The target was a bacterial DUF1284 domain-containing protein, possibly a single domain of a longer chain.

Target sequence: MTDDNRAEVSRWRPHHIYCEPFLAGNFPDRGERFDQIGDKIRETMQSGTDTIIEIIEGVDELCQTCPLCQNNRCQSPNGDEDAVRKWDAIVLKGLGVSYGEKRSAQEFRSLIKQKAPLDFCRTRCRWRDACSVFG

The starting design was an 82-residue minibinder: QRLRIRVKGKGRRPSPRERRAVRHALAFVAARYGITPRELASWAGARVIVEQKSRNRFNVVVLAREPNGKPLRVRLRIRVPN

Structure prediction before any mutation:
Amino acid sequence: MTDDNRAEVSRWRPHHIYCEPFLAGNFPDRGERFDQIGDKIRETMQSGTDTIIEIIEGVDELCQTCPLCQNNRCQSPNGDEDAVRKWDAIVLKGLGVSYGEKRSAQEFRSLIKQKAPLDFCRTRCRWRDACSVFG
Amino acid sequence: QRLRIRVKGKGRRPSPRERRAVRHALAFVAARYGITPRELASWAGARVIVEQKSRNRFNVVVLAREPNGKPLRVRLRIRVPN
């Protein structure tokens, strides 16, 4: 059985789709594979590529390469899986999309261009110094 | 007081863009320890080496001594938009 034919479907969580294009650098000590997947997300979200993205809940392709992901949960000291899922929910609502939706990267780029920066970015995000969403 | 920033292989002061890259790098490193960039910059021996690789890409090395005495050396790839 082929999975969605030959087209690649990238399964990413909301804040990876929304925040990675604005992230100003790599997280240290997460390894080469993590960096490669992070670069893939950023490149996808910055081009007109017809790649299909499925927005998923929980641990995604990037998380699975992260050494801080254990037992299918983020264990980051700066925000565990519970905190990150709340962040994802904020992004999900801000973009007006639902888990399980499949859209082209171009459609997500258009949503982000229209809606960024989200109110969360201005008022509560602790990553502001690592982020270029405001320029 | 002021964080020491060295431009790799140069004797000149860091440019505005190099300083921005350093600010971003400090944010990533500080986040690993659950502290602020200001607190990280106050650690013993705190210093930064920055190298511009292209218009928008910088390599940054953050060096310090952790409060427990362990040396810290972290390398980051930083992007600074136009």

The site lay mainly on two stretches of the target, L23 to D29 and W127 to A130. Helix 1 of the binder rested against both, while strand 4 ran along the first and formed backbone hydrogen bonds with it. All structures and outcomes here were computed, and none was checked by experiment.

Each mutant was built from the best design so far, called the parent, and compared with it. Residues belong to the binder unless marked as the target's.

## Mutant 1: R32E and N59D

R32 in helix 1 formed a salt bridge with target D29, while N59 in strand 3 had no stable contact. When R32E and N59D were introduced, binding was predicted to weaken.

E32 paired with target R30 and bonded to the backbone of target N78, while D59 made no lasting contact. R20 and H24 lost hydrogen bonds, which may have outweighed the gains.

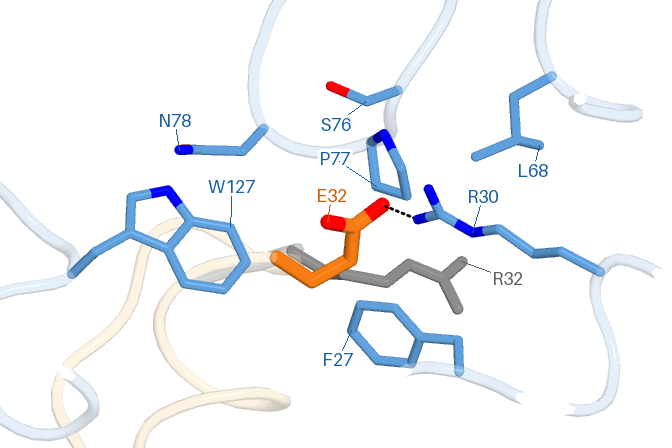
R32E near target F27, R30, P77 and N78, with the old binder laid onto the new pose (old side chain gray, new one orange, target residues blue). In every panel, a dashed line is a polar contact in that particular model; only those that persist from model to model count as bonds in the text.

## Mutant 2: R32W and R79N

R32W removed the partner of target D29, and R79N shortened a strand 4 residue that bonded to the backbone of target L23 and A24. With the parent as baseline, predicted affinity fell sharply.

No reliable bound arrangement emerged, and the effects of the two substitutions could not be separated.

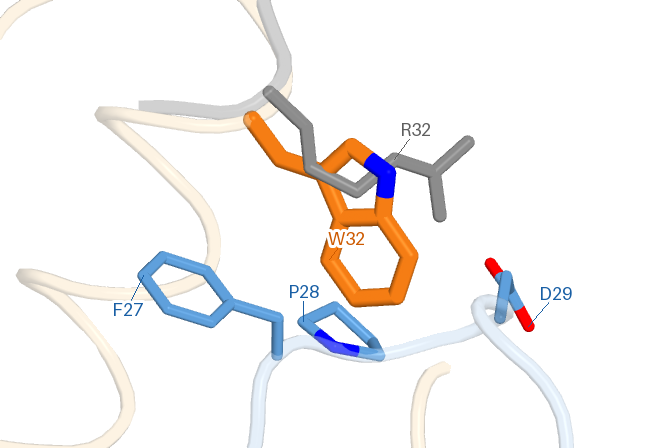
R32W laid onto the parent's pose, beside target F27, P28 and D29.

## Mutant 3: R32E

R32E alone reversed the charge facing target D29. There was reason to expect weaker binding.

E32 again reached target R30 and N78, and R20 and H24 again lost their hydrogen bonds. This suggested that R32E was enough to explain mutant 1, and that a new salt bridge could carry costs elsewhere along a helix.

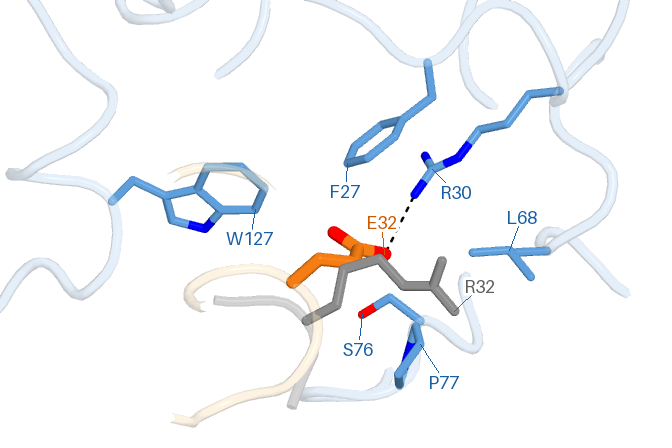
R32E near target F27, R30 and P77, with the old binder laid onto the new pose.

## Mutant 4: F28M

F28M replaced a helix 1 ring nestled against target L23 through F27 and A130. The prediction was that it weakened binding.

Of those partners, M28 kept only target G25, F27 and A130. With the rest of the helix unchanged, the slimmer methionine probably filled the space less well.

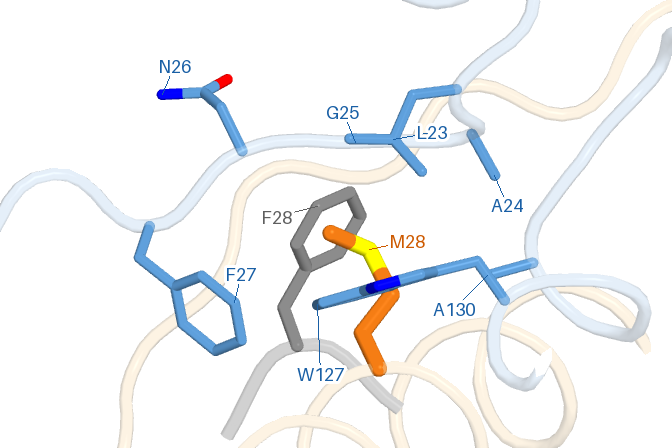
F28M among target L23, G25, F27 and A130.

## Mutant 5: H24L

H24 in helix 1 touched target A24 and hydrogen-bonded to the backbone of target D129. With H24L introduced, modelled binding weakened.

L24 still touched target A24, but its hydrocarbon side chain could not make the hydrogen bond. That loss, along with altered packing around F28, plausibly mattered in this parent.

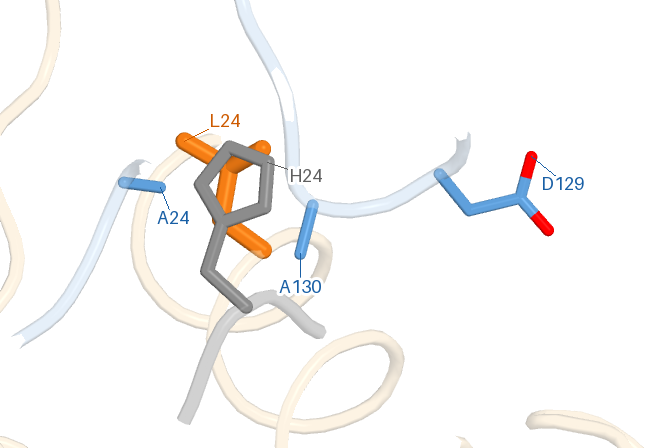
H24L beside target A24, D129 and A130.

## Mutant 6: G11N

G11N added a side chain to a loop position with no persistent target contact. Predicted affinity stayed at about the parent's level, and the substitution was not kept.

N11 did not engage the target either, which likely explained the indifference.

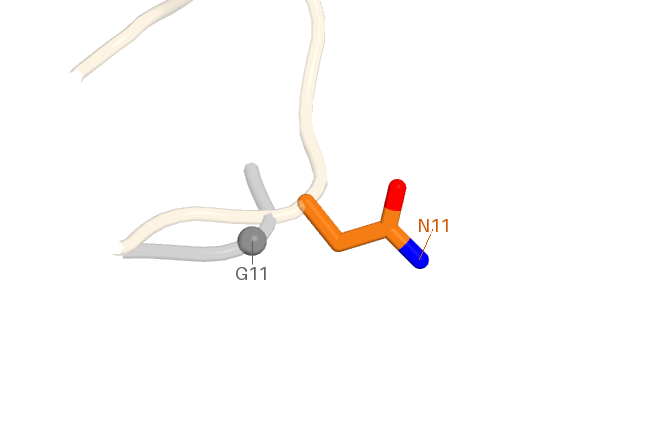
G11N, with no target residue near enough to draw.

## Mutant 7: F28A and R79F

F28A removed the ring lying against target L23 through F27, and R79F replaced the arginine bonded to target L23 and A24. Binding was expected to be far weaker.

The binder could not be placed with confidence. Lost hydrophobic bulk, lost side-chain hydrogen bonding or both could have been responsible.

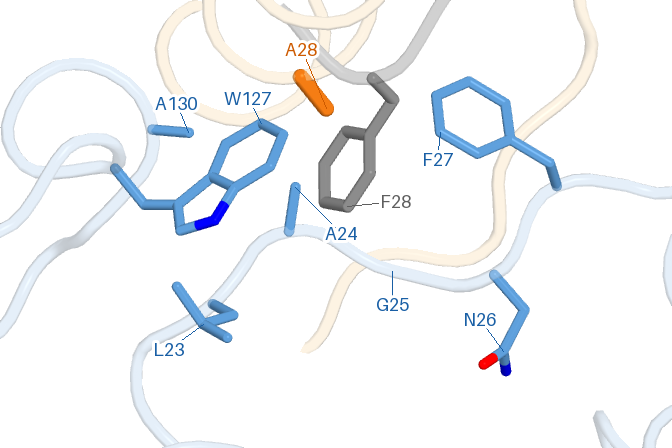
F28A among target L23, G25, F27 and A130.

## Mutant 8: A30R

A30R put a long, charged side chain at a helix 1 position that had no regular target contact. The computed verdict was much weaker binding.

The complex had no dependable pose, so there were no contacts to explain the drop.

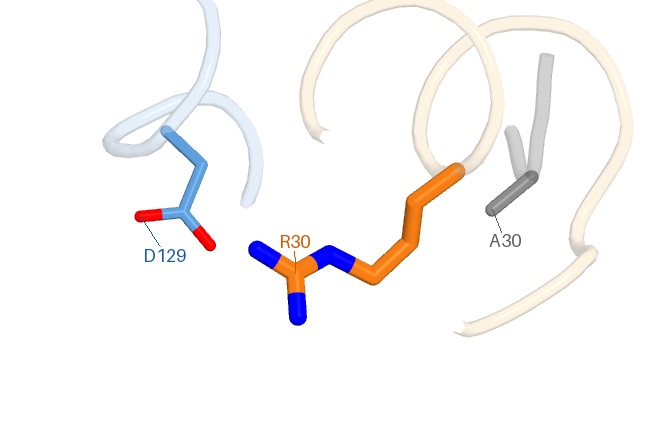
A30R laid onto the parent's pose, near target D129.

## Mutant 9: R20K

R20 in helix 1 hydrogen-bonded to the backbone of target G135. When R20K was introduced, predicted binding weakened greatly.

No trustworthy pose remained, and the cause was unclear. Preserving the positive charge did not make this a safe exchange.

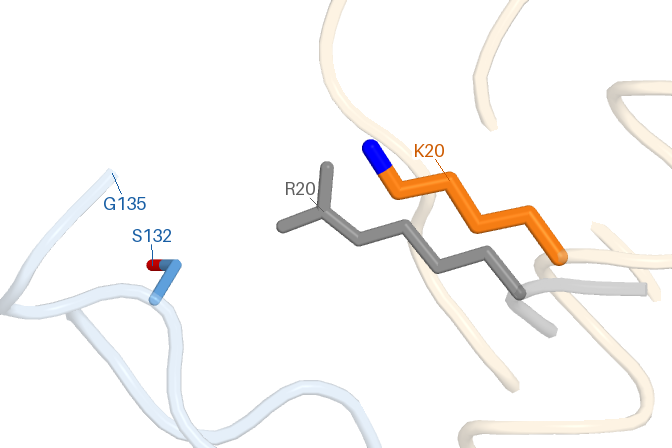
R20K near target S132 and G135.

## Mutant 10: F28M and R32E

F28M and R32E together replaced the ring against target L23 through F27 and the arginine paired with target D29. Relative to the parent, they raised predicted affinity, and this mutant became the new parent.

M28 touched target L23 and W127 as well as G25, F27 and A130. E32 formed a salt bridge with target R30, leaned on target P77 and bonded backbone to backbone with target N78. Each substitution had been unfavorable alone, so the benefit depended on the pair. Flexible methionine may have accommodated the helix position that E32 required.

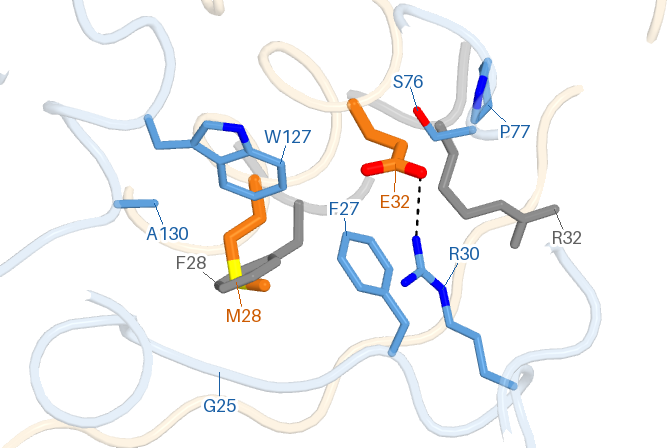
F28M and R32E with target F27, R30, P77 and W127.

## Mutant 11: R77Y

R77Y altered a strand 4 residue that had a backbone bond to target N26 and a salt bridge to target D35. Binding was expected to be neither stronger nor weaker, so the parent stood.

Y77 kept the backbone bond and lay against target N26 and P28. That packing perhaps offset the lost salt bridge.

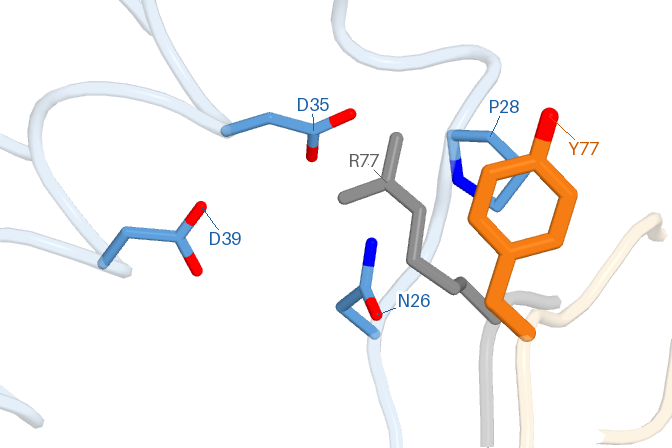
R77Y beside target N26, P28 and D35.

## Mutant 12: R75K and R79Q

In strand 4, R75 formed a salt bridge with target D29, and R79 contacted target L23 through N26 and R42. The prediction was that R75K with R79Q weakened binding.

K75 stayed against target D29 without the salt bridge, and Q79 retained only the backbone bond to target A24. The shorter side chains probably lacked arginine's reach, though neither change was isolated.

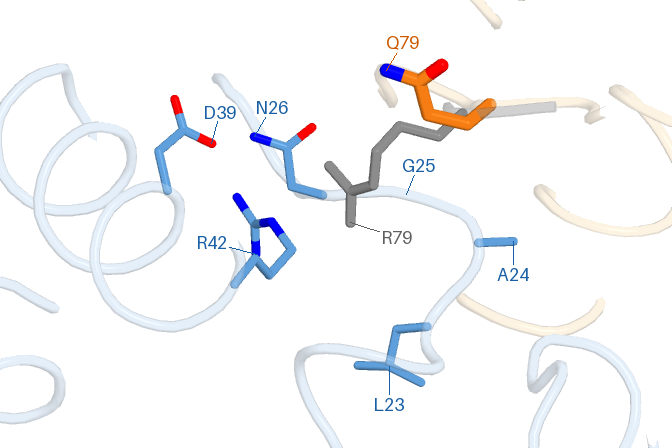
R79Q near target L23, A24, N26 and R42.

## Mutant 13: R23F and R75W

R23 in helix 1 had no stable target contact, while R75 paired with target D29. With R23F and R75W introduced, modelled binding stayed about the same, and neither was carried forward.

F23 touched target D129, and W75 rested on target P28 and D29 with its backbone bond intact. Added aromatic surface may have balanced the missing charge pair.

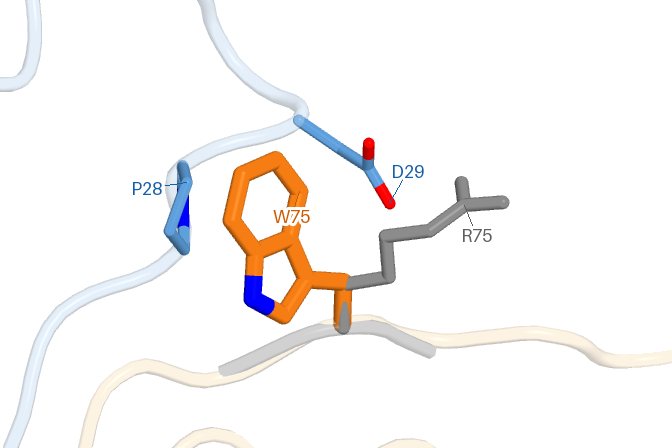
R75W beside target P28 and D29.

## Mutant 14: H24Y and A27W

H24Y and A27W enlarged two helix 1 residues, the first touching target A24 and the second target D129 and A130. Against the parent, predicted affinity dropped steeply.

Both rings kept those partners, but M28, R75 and R79 each lost a contact. The combined bulk may have disturbed the binder's seating.

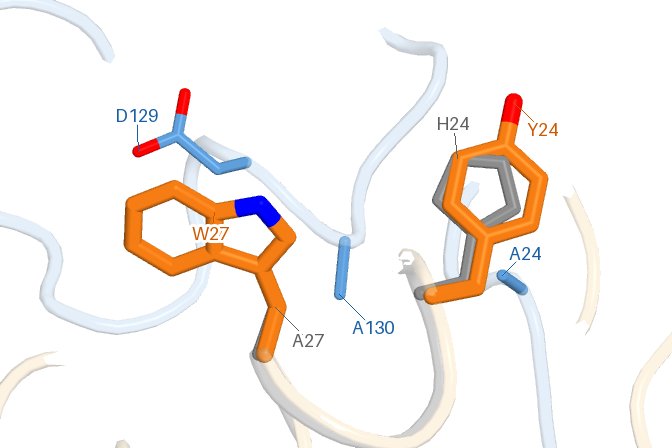
H24Y and A27W with target A24, D129 and A130.

## Mutant 15: H24L

H24L was tried again, now in a parent whose H24 simply touched target A24. There was reason to expect stronger binding, and the substitution was kept.

L24 touched the same residue, so the contacts alone did not explain the gain. Unlike in mutant 5, histidine had no hydrogen bond to surrender, and leucine plausibly suited a purely nonpolar contact better.

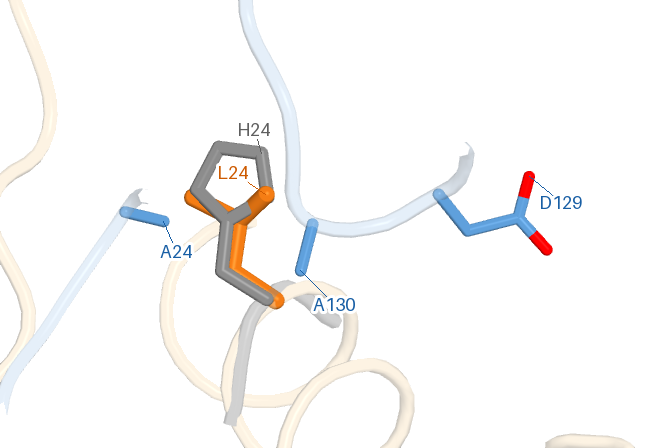
H24L beside target A24, D129 and A130.

## Mutant 16: A30R

A30 still had no regular target contact when A30R was added to the parent carrying L24, M28 and E32. The prediction was that it strengthened binding, and this mutant became the parent.

The arginine only grazed target N78, but A31 gained a backbone bond to that residue, and E32 gained contacts with target S76 and W127. M28 and R79 each lost a contact. The benefit seemed indirect and, given mutant 8, dependent on the earlier substitutions.

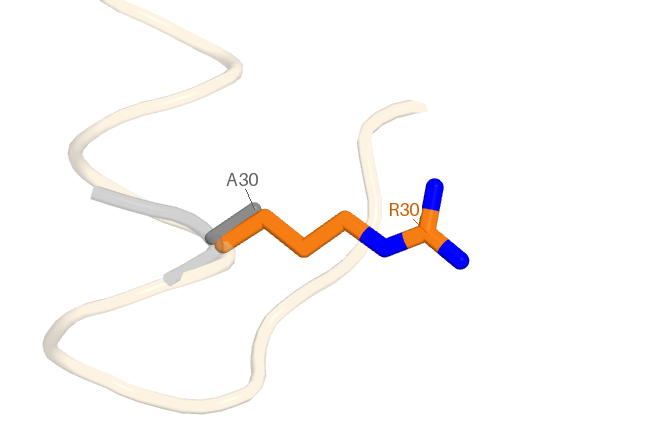
A30R, with no target residue near enough to draw.

## Mutant 17: M28F and E32R

M28 touched target L23, G25, F27 and W127, while E32 bonded to target R30, S76 and N78. When M28F and E32R restored the starting residues, predicted binding weakened greatly.

F28 still packed broadly, but R32 sat close to the positive target R30. Repulsion in place of a salt bridge was a likely contributor, although the two reversions were not separated.

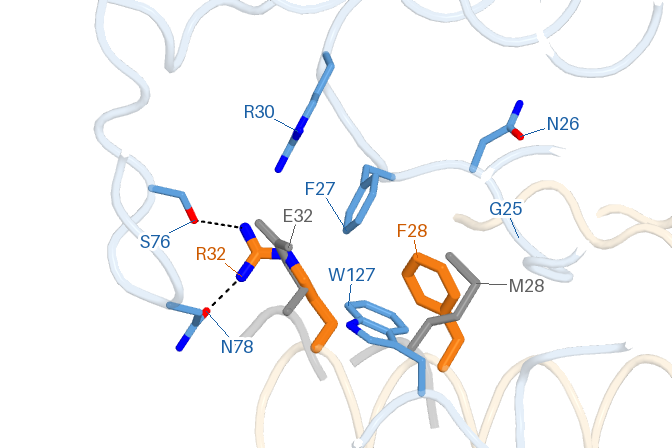
M28F and E32R with target F27, R30, N78 and W127.

## Mutant 18: A27F

A27F enlarged the helix 1 alanine resting on target D129 and A130. Predicted affinity remained near baseline, and the parent was retained.

The ring touched only target D129, which also gained a salbridge to binder R30. Bulk here thus seemed tolerable, a caution against blaming A27W alone for mutant 14.

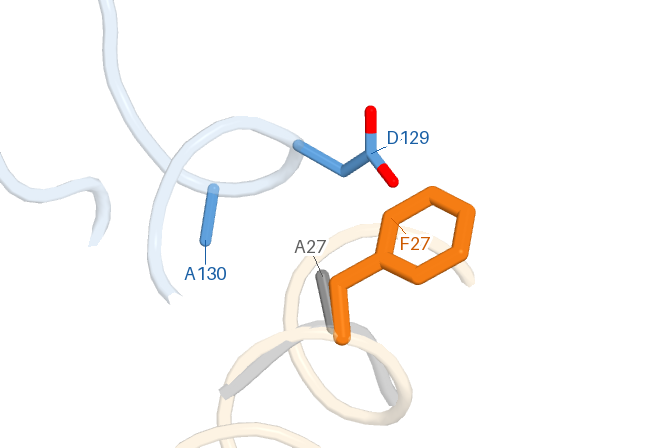
A27F beside target D129 and A130.

## Mutant 19: I78F

I78F changed a strand 4 residue that only brushed target A24 and G25. Binding was expected to be far weaker.

F78 pressed more fully against both, but R79 lost its hydrogen bond to target L23 and its packing against target R42. The ring probably displaced its more useful neighbor.

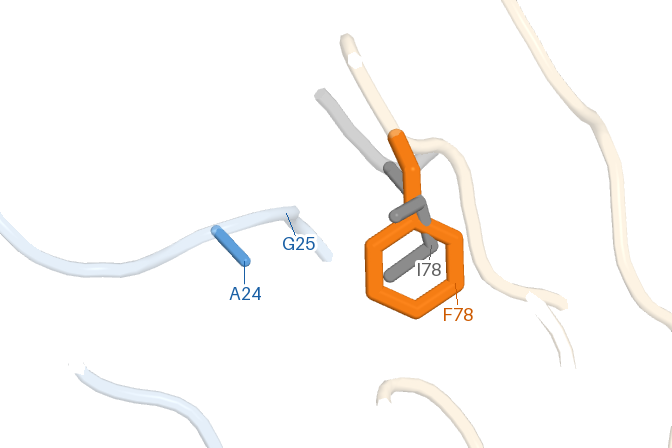
I78F beside target A24 and G25.

## The resulting design

The best design was mutant 16, carrying H24L, F28M, A30R and R32E. Its modelled interface was confident, and its predicted binding was far better than at the start.

Final sequence: QRLRIRVKGKGRRPSPRERRAVRLALAMVRAEYGITPRELASWAGARVIVEQKSRNRFNVVVLAREPNGKPLRVRLRIRVPN

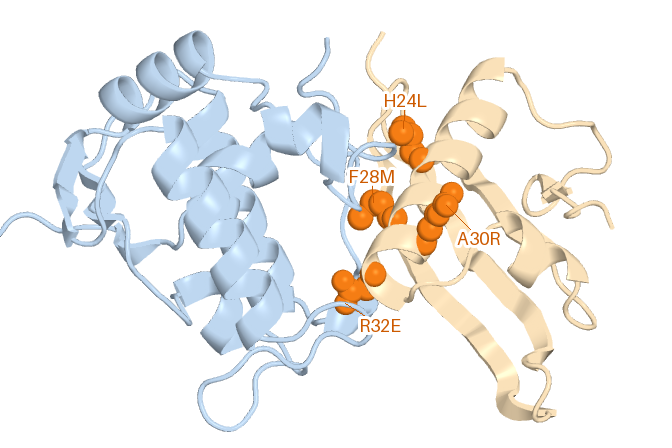
The final complex, with the target pale blue, the binder pale orange and side chains changed from the start as orange spheres.

For this target, the predictions favored moderately sized nonpolar side chains on helix 1: leucine at 24 against target A24 and methionine at 28 against target F27 and W127, with alanine sufficient at 27 and 31. They favored glutamate at 32, facing target R30, S76 and N78, when methionine occupied 28. Leucine at 24 and arginine at 30 helped only in parents that already had this pair.

On strand 4, they favored backbone bonds from positions 77 and 79 to target N26 and A24. Arginine was the preferred residue at 79, although it was never replaced alone, while 75 and 77 tolerated aromatic side chains. The predictions argued against phenylalanine at 78, large rings at 24 and 27 together, lysine at 20 in the starting design, and a return to phenylalanine and arginine at 28 and 32.